The target was a DUF6881 domain-containing protein from Actinomycetes, possibly just one domain of it: MEYIRVDWIHELEDEPVTYLSEIGEGRYEIRKVQIFRDGRTEWADAEHETATVGLSEIPFLSLEEIDSQSEFVSSLISAEDFEQAWIRARES

The starting binder was an antibody Fv: VH: EVQLQESGPGLVKPGGSLSLSCAASGFTSLKLVLSWVRQTPERGLEWVAYIFTSRDEDYAPSTVKGRFTVSRDNAKNTLYLQMNSLTSEDTAVYYCAAEPGFFVLGFAYWGQGTLVTVSS VL: DIQMTQSPASLSASVGDRVTITCRASENIKNSLAWYQQKPGKSPKLLVYNLHFLWEGVPSRFSGSGSGTDFSLTISSLQPEDFATYYCQHYHLENRTFGSGTKLEIK

The site combined a hydrophobic patch (V6, Y19, F60, I66, F72) with acidic loops around E15 and E57 and a polar stretch from E65 to E71. Binder residues carry a VH or VL label and are numbered sequentially along each chain; unlabelled residues are the target's. All structures and binding effects here are model predictions, and experiments might disagree.

## Variant 1: VL N31G

VL N31, in CDR-L1, rested against S68. The N31G mutant was predicted to bind more avidly than the starting design and became the incumbent. Glycine only grazed S68 and Q69, and contacts were lost elsewhere, so the gain had no obvious source. Glycine's backbone freedom may have suited the loop.

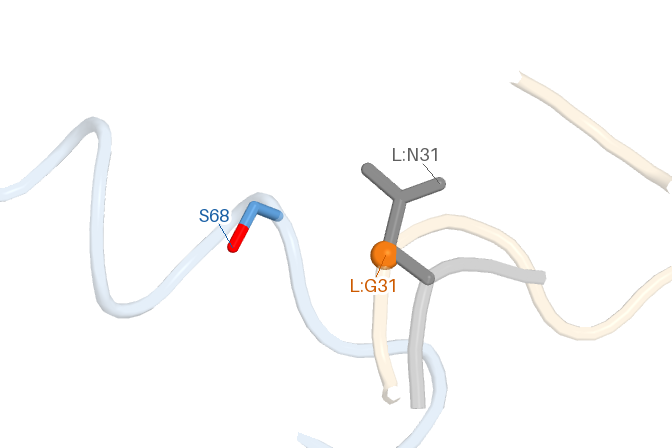
VL N31G beside S68, with the old side chain gray, the new one orange and target residues blue. Dashes in these pictures mark polar contacts in a single prediction; the text follows the consensus of the predictions, so the two can differ.

## Variant 2: VH K31R/T53K

In CDR-H1, VH K31 formed salt bridges with E49 and E57 and hydrogen-bonded to the L55 backbone. VH T53, in CDR-H2, brushed A51 and T52. With both changes, predicted binding was comparable, and the incumbent stayed. The arginine merely packed on A51, while the new lysine sat near the like-charged K32. Neither apparent drawback showed in the outcome.

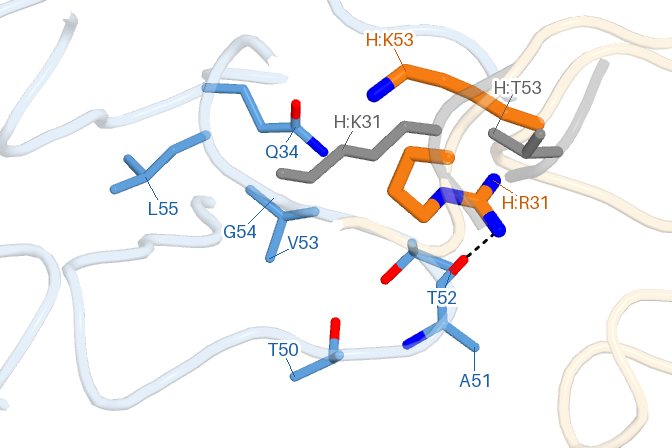
VH K31R/T53K with the target's T50 to L55 stretch.

## Variant 3: VH F103P

VH F103, in CDR-H3, packed on the whole hydrophobic patch and made a backbone hydrogen bond to Q69. With proline there, the modelled hold loosened, and the change was dropped. The binder could no longer be placed reliably. Proline probably covered too little of the patch and may have distorted the loop.

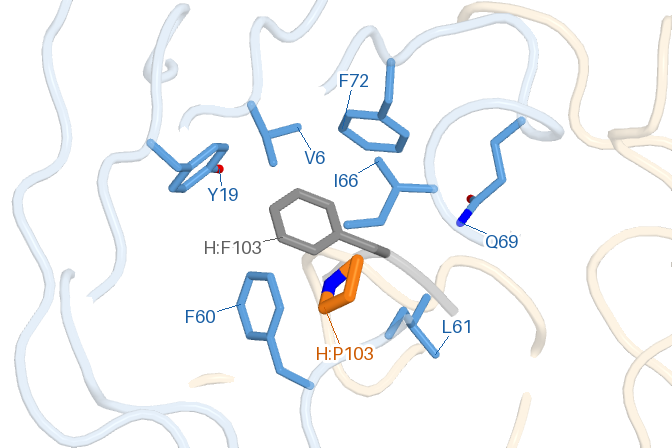
VH F103P among V6, Y19, F60, I66 and F72.

## Variant 4: VL I29L

VL I29 had no consistent contact with the target. Swapped into the incumbent, I29L left predicted binding unaltered and was not kept. Leucine did not engage the target either, as might be expected of a conservative change away from the interface.

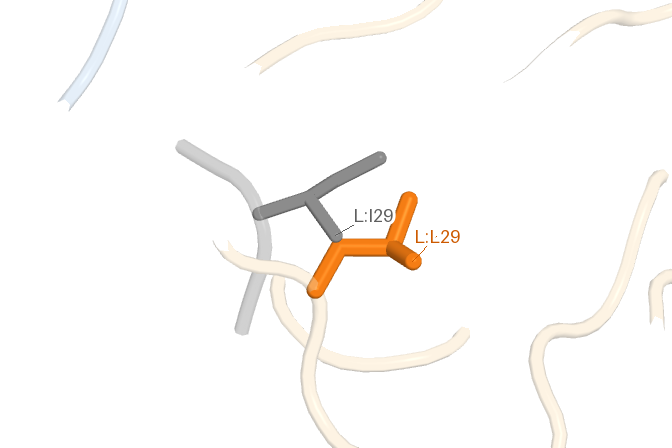
VL I29L, with no target residue near enough to draw.

## Variant 5: VH K31R

This time the lysine bridging E49 and E57 was changed alone. The mutant was expected to bind much as the incumbent did and was set aside. Arginine kept the E57 salt bridge and the L55 backbone bond but lost E49. Either positive side chain apparently suited this acidic loop.

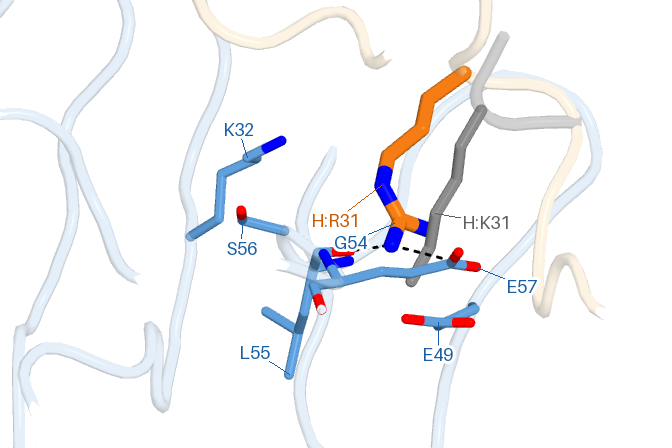
VH K31R near E49, L55 and E57.

## Variant 6: VH K31R/VL S32D

The same lysine was changed together with VL S32, which by now only skimmed S68 and Q69. With this pair, predicted binding was better, and both changes were carried forward. The arginine bridged E49 and E57 and bonded to the T50 backbone. The aspartate hydrogen-bonded to both the backbone and side chain of S70. Since VH K31R alone had been neutral, the aspartate likely made the difference: a well-placed carboxylate can accept hydrogen bonds even on an acidic target.

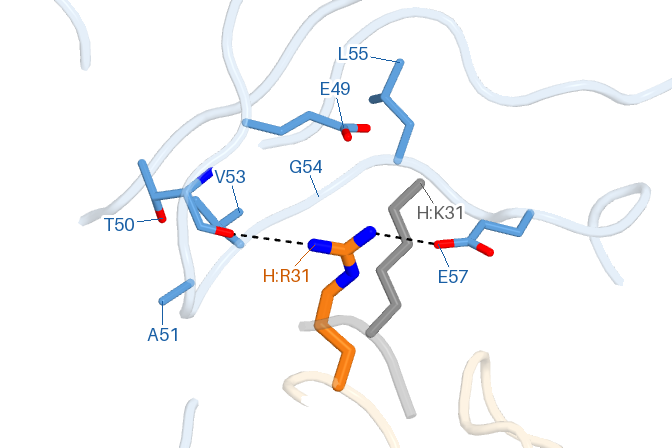
VH K31R near E49, T50 and E57.

## Variant 7: VH F103P/VL L93S

VH F103 still covered the hydrophobic patch, while VL L93, in CDR-L3, lay at the fringe of S70 and E71. With both replaced, the modelled hold loosened drastically, and the pair was discarded. Again no dependable binding pose emerged. The proline was the likely cause, having already done harm alone.

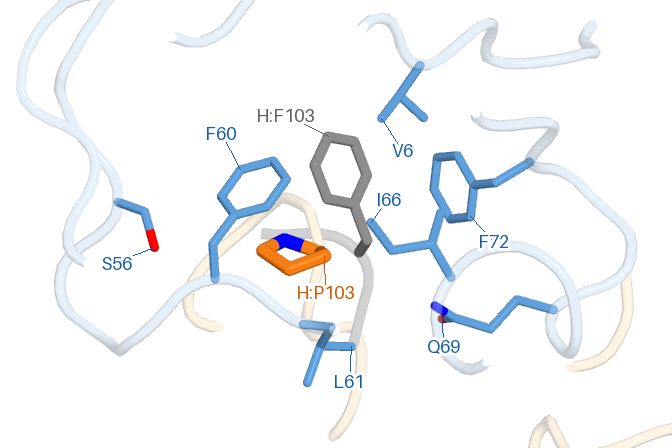
VH F103P beside V6, F60, I66 and F72.

## Variant 8: VH F27V/VL Y91H/L93S

VH F27 leaned on E57, VL Y91 packed on Q69, and VL L93 made only its glancing contacts. Together, the changes boosted predicted binding and gave a new incumbent. The histidine hydrogen-bonded to Q69, while the valine and serine had no lasting target contact. That polar pairing might explain the gain, but none of these changes was tested alone.

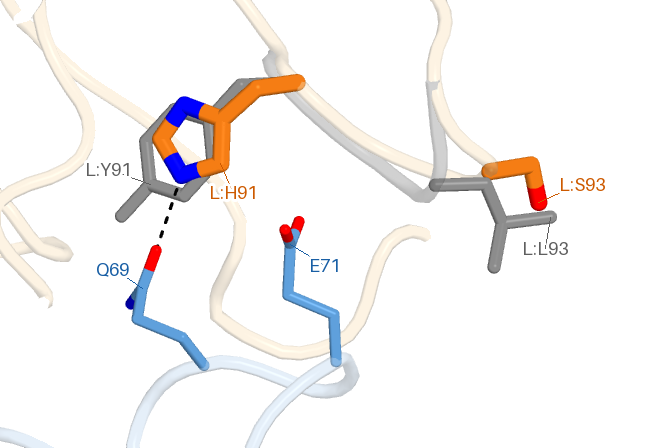
VL Y91H/L93S with Q69 and E71.

## Variant 9: VH T53P

VH T53 lightly touched E15, A51 and T52. The T53P mutant was predicted to bind more avidly than the incumbent and replaced it. Proline itself only brushed E15, but VH R31 gained packing on A51 and VH F102 on I58. With lysine tolerated here earlier, direct contact seemed to matter little, and proline may instead have steadied CDR-H2.

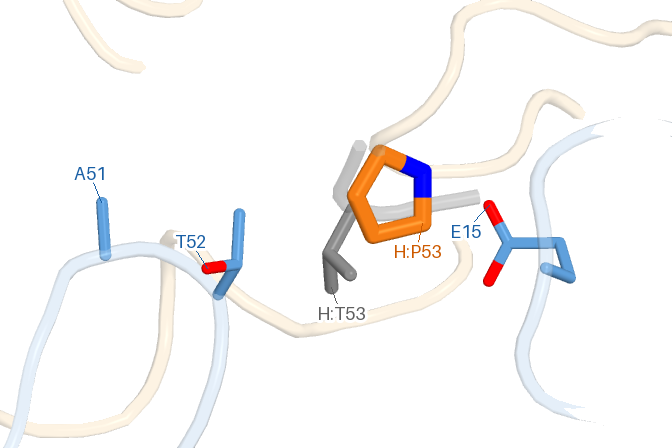
VH T53P near E15, A51 and T52.

## Variant 10: VH T28N/F103Y

VH T28 sat against E57, and VH F103 occupied the hydrophobic patch. With these changes, computed binding was comparable, so neither was kept. Both new residues reproduced the old contacts. Unlike proline, tyrosine retained the aromatic ring, which was probably what the patch needed.

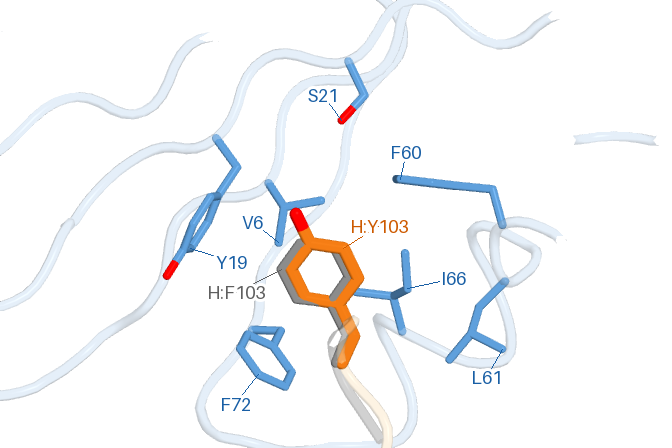
VH F103Y among V6, Y19, F60, I66 and F72.

## Variant 11: VL F53H

VL F53, in CDR-L2, lay against E64 and E65. With histidine in its place, the predicted hold weakened, and the incumbent stood. Histidine hydrogen-bonded to E65, but the framework residue VL Y49 lost its own bond to E65 and its packing on L61. The new bond may have come at its neighbor's expense, a loss that extra contacts from VL K30 did not offset.

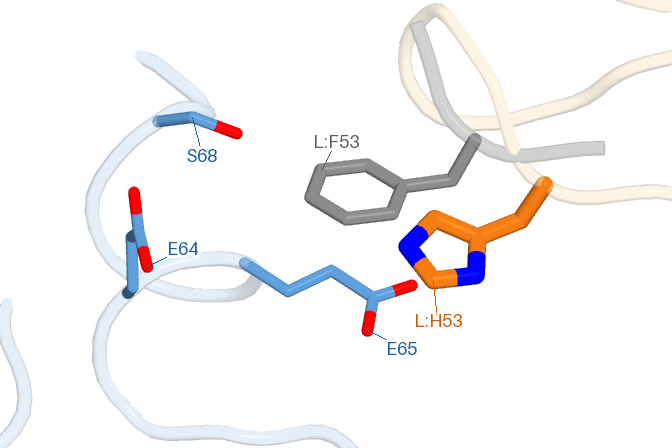
VL F53H beside E64, E65 and S68.

## Variant 12: VH L30M/VL F53G

VH L30 only just reached A51, and VL F53 still rested on E64 and E65. Swapped in together, the changes improved modelled binding and were kept. Methionine packed on A51, while glycine hardly met E65 and left the VL Y49 contacts intact. VL G31 gained a backbone-to-backbone hydrogen bond with S68, and VL K30 engaged D67 and S70. Removing the ring may have let VL settle closer, though the two changes could not be credited separately.

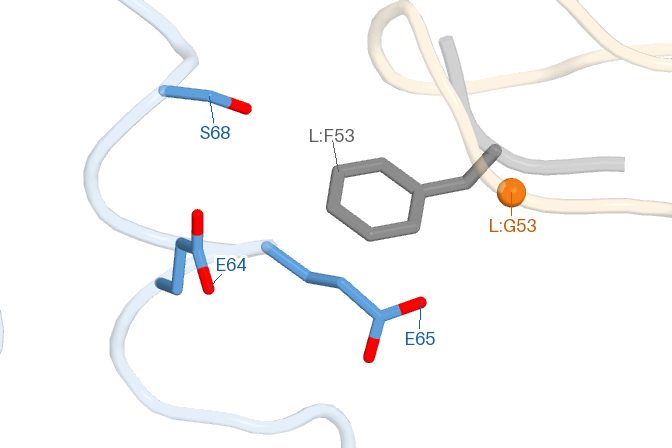
VL F53G beside E64, E65 and S68.

## Variant 13: VH M30V

VH M30 packed on A51. The M30V mutant was expected to bind about as well as the incumbent, which stayed. Valine made the same contact, suggesting that this small nonpolar surface did not require methionine's length.

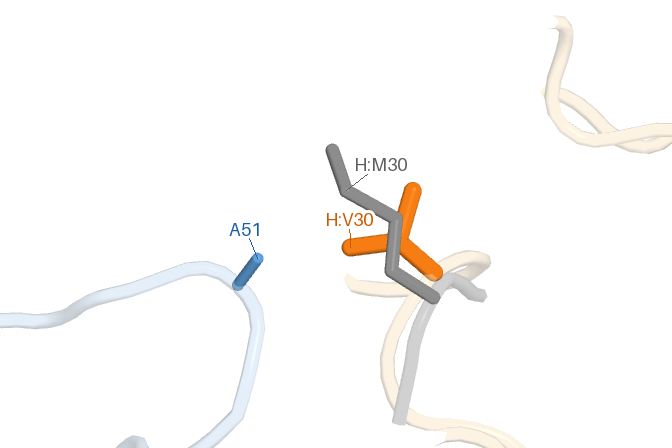
VH M30V next to A51.

## Variant 14: VL K30N

VL K30 hydrogen-bonded to the D67 backbone and packed on S70. With asparagine, predicted binding was comparable, and the lysine was retained. Asparagine kept only the S70 contact, while VL N50 gained a backbone bond to S68. The D67 bond was either dispensable or compensated.

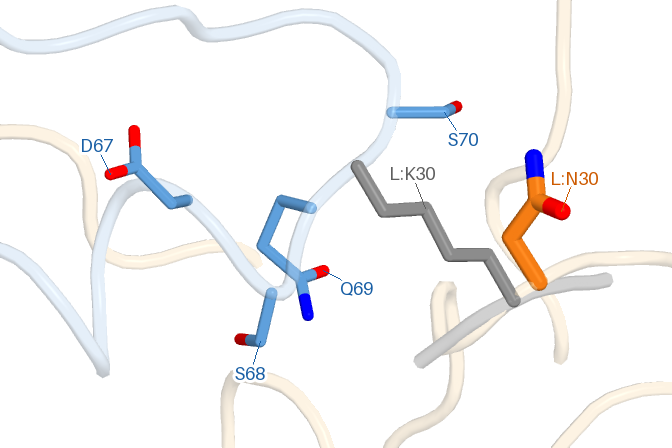
VL K30N along D67 to S70.

## Variant 15: VL N50S

VL N50, in CDR-L2, hydrogen-bonded to the E65 backbone and packed on Q69. With serine there, the computed hold loosened, and the change was rejected. Serine bonded to Q69 instead of E65, and both VL G31 and VL H91 lost their bonds to Q69. Despite new contacts nearby, the shorter side chain seems to have upset a network of polar partners.

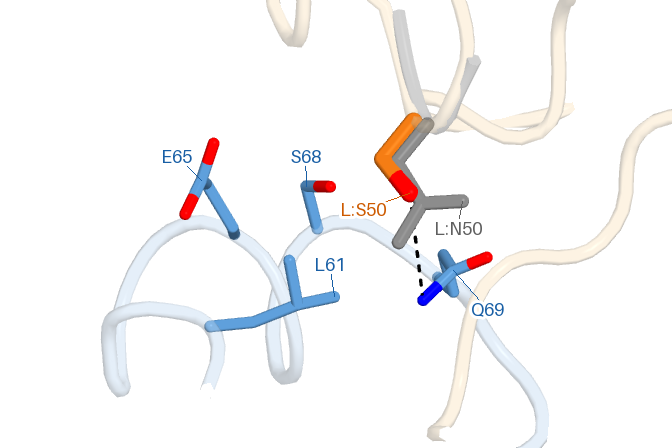
VL N50S near E65, S68 and Q69.

## Variant 16: VH R31Y/L105D

VH R31 now bonded to the T50 backbone and lay along A51 to V53. VH L105, in CDR-H3, packed on Q69, E71 and F72. The pair severely impaired predicted binding and was dropped. Tyrosine found hydrogen bonds to the L55 backbone and E57, but aspartate kept only the Q69 contact. Lost packing on F72, a negative charge near E71 and the removal of a positive charge from an acidic site could all have contributed.

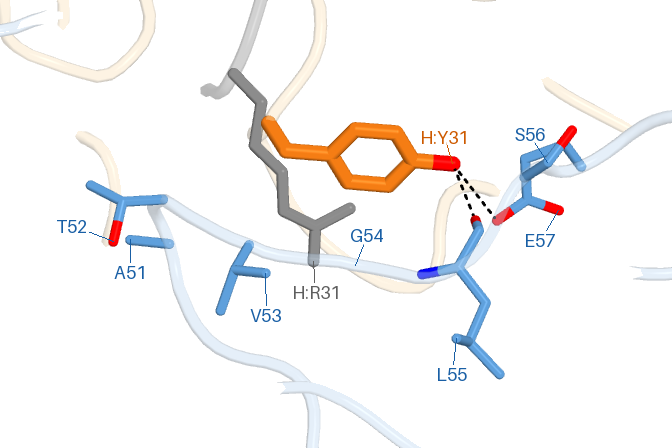
VH R31Y with the target's A51 to E57 stretch.

## What this target wants

Variant 12 was the best overall, predicted to bind far better than the start through a confidently modelled interface. It carried VH F27V/L30M/K31R/T53P and VL N31G/S32D/F53G/Y91H/L93S: VH: EVQLQESGPGLVKPGGSLSLSCAASGVTSMRLVLSWVRQTPERGLEWVAYIFPSRDEDYAPSTVKGRFTVSRDNAKNTLYLQMNSLTSEDTAVYYCAAEPGFFVLGFAYWGQGTLVTVSS VL: DIQMTQSPASLSASVGDRVTITCRASENIKGDLAWYQQKPGKSPKLLVYNLHGLWEGVPSRFSGSGSGTDFSLTISSLQPEDFATYYCQHHHSENRTFGSGTKLEIK

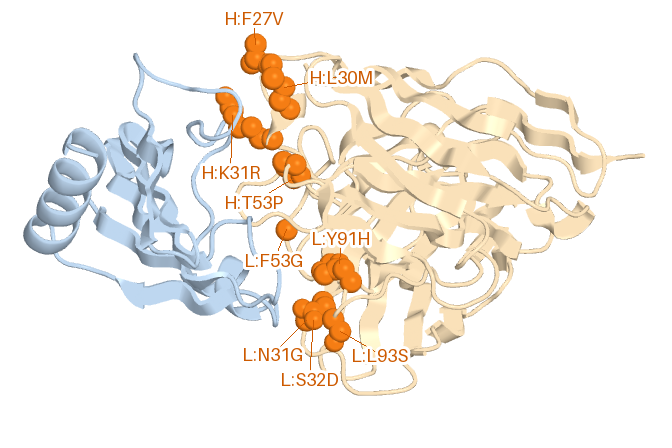
The final complex, with the target pale blue, the binder pale orange and side chains that differ from the start as orange spheres.

The predictions favored an aromatic ring, phenylalanine or tyrosine, at VH 103 to cover the hydrophobic patch. Around it, the best design kept nonpolar VH F102, V104 and L105 against I58, L61 and F72. Farther along, VH F52 packed on W8 and L12, and VH S54 bonded to E15. Lysine or arginine suited VH 31, methionine or valine VH 30, and proline VH 53.

Along E65 to S70, the models favored precisely placed hydrogen bonds: aspartate at VL 32 for S70, asparagine at VL 50 and tyrosine at VL 49 for E65, and possibly histidine at VL 91 for Q69. Glycine was preferred at VL 31 and accepted at VL 53.

They argued against proline at VH 103, the VH R31Y/L105D combination, and changes such as VL F53H or VL N50S, which made a new hydrogen bond while breaking their neighbors' bonds.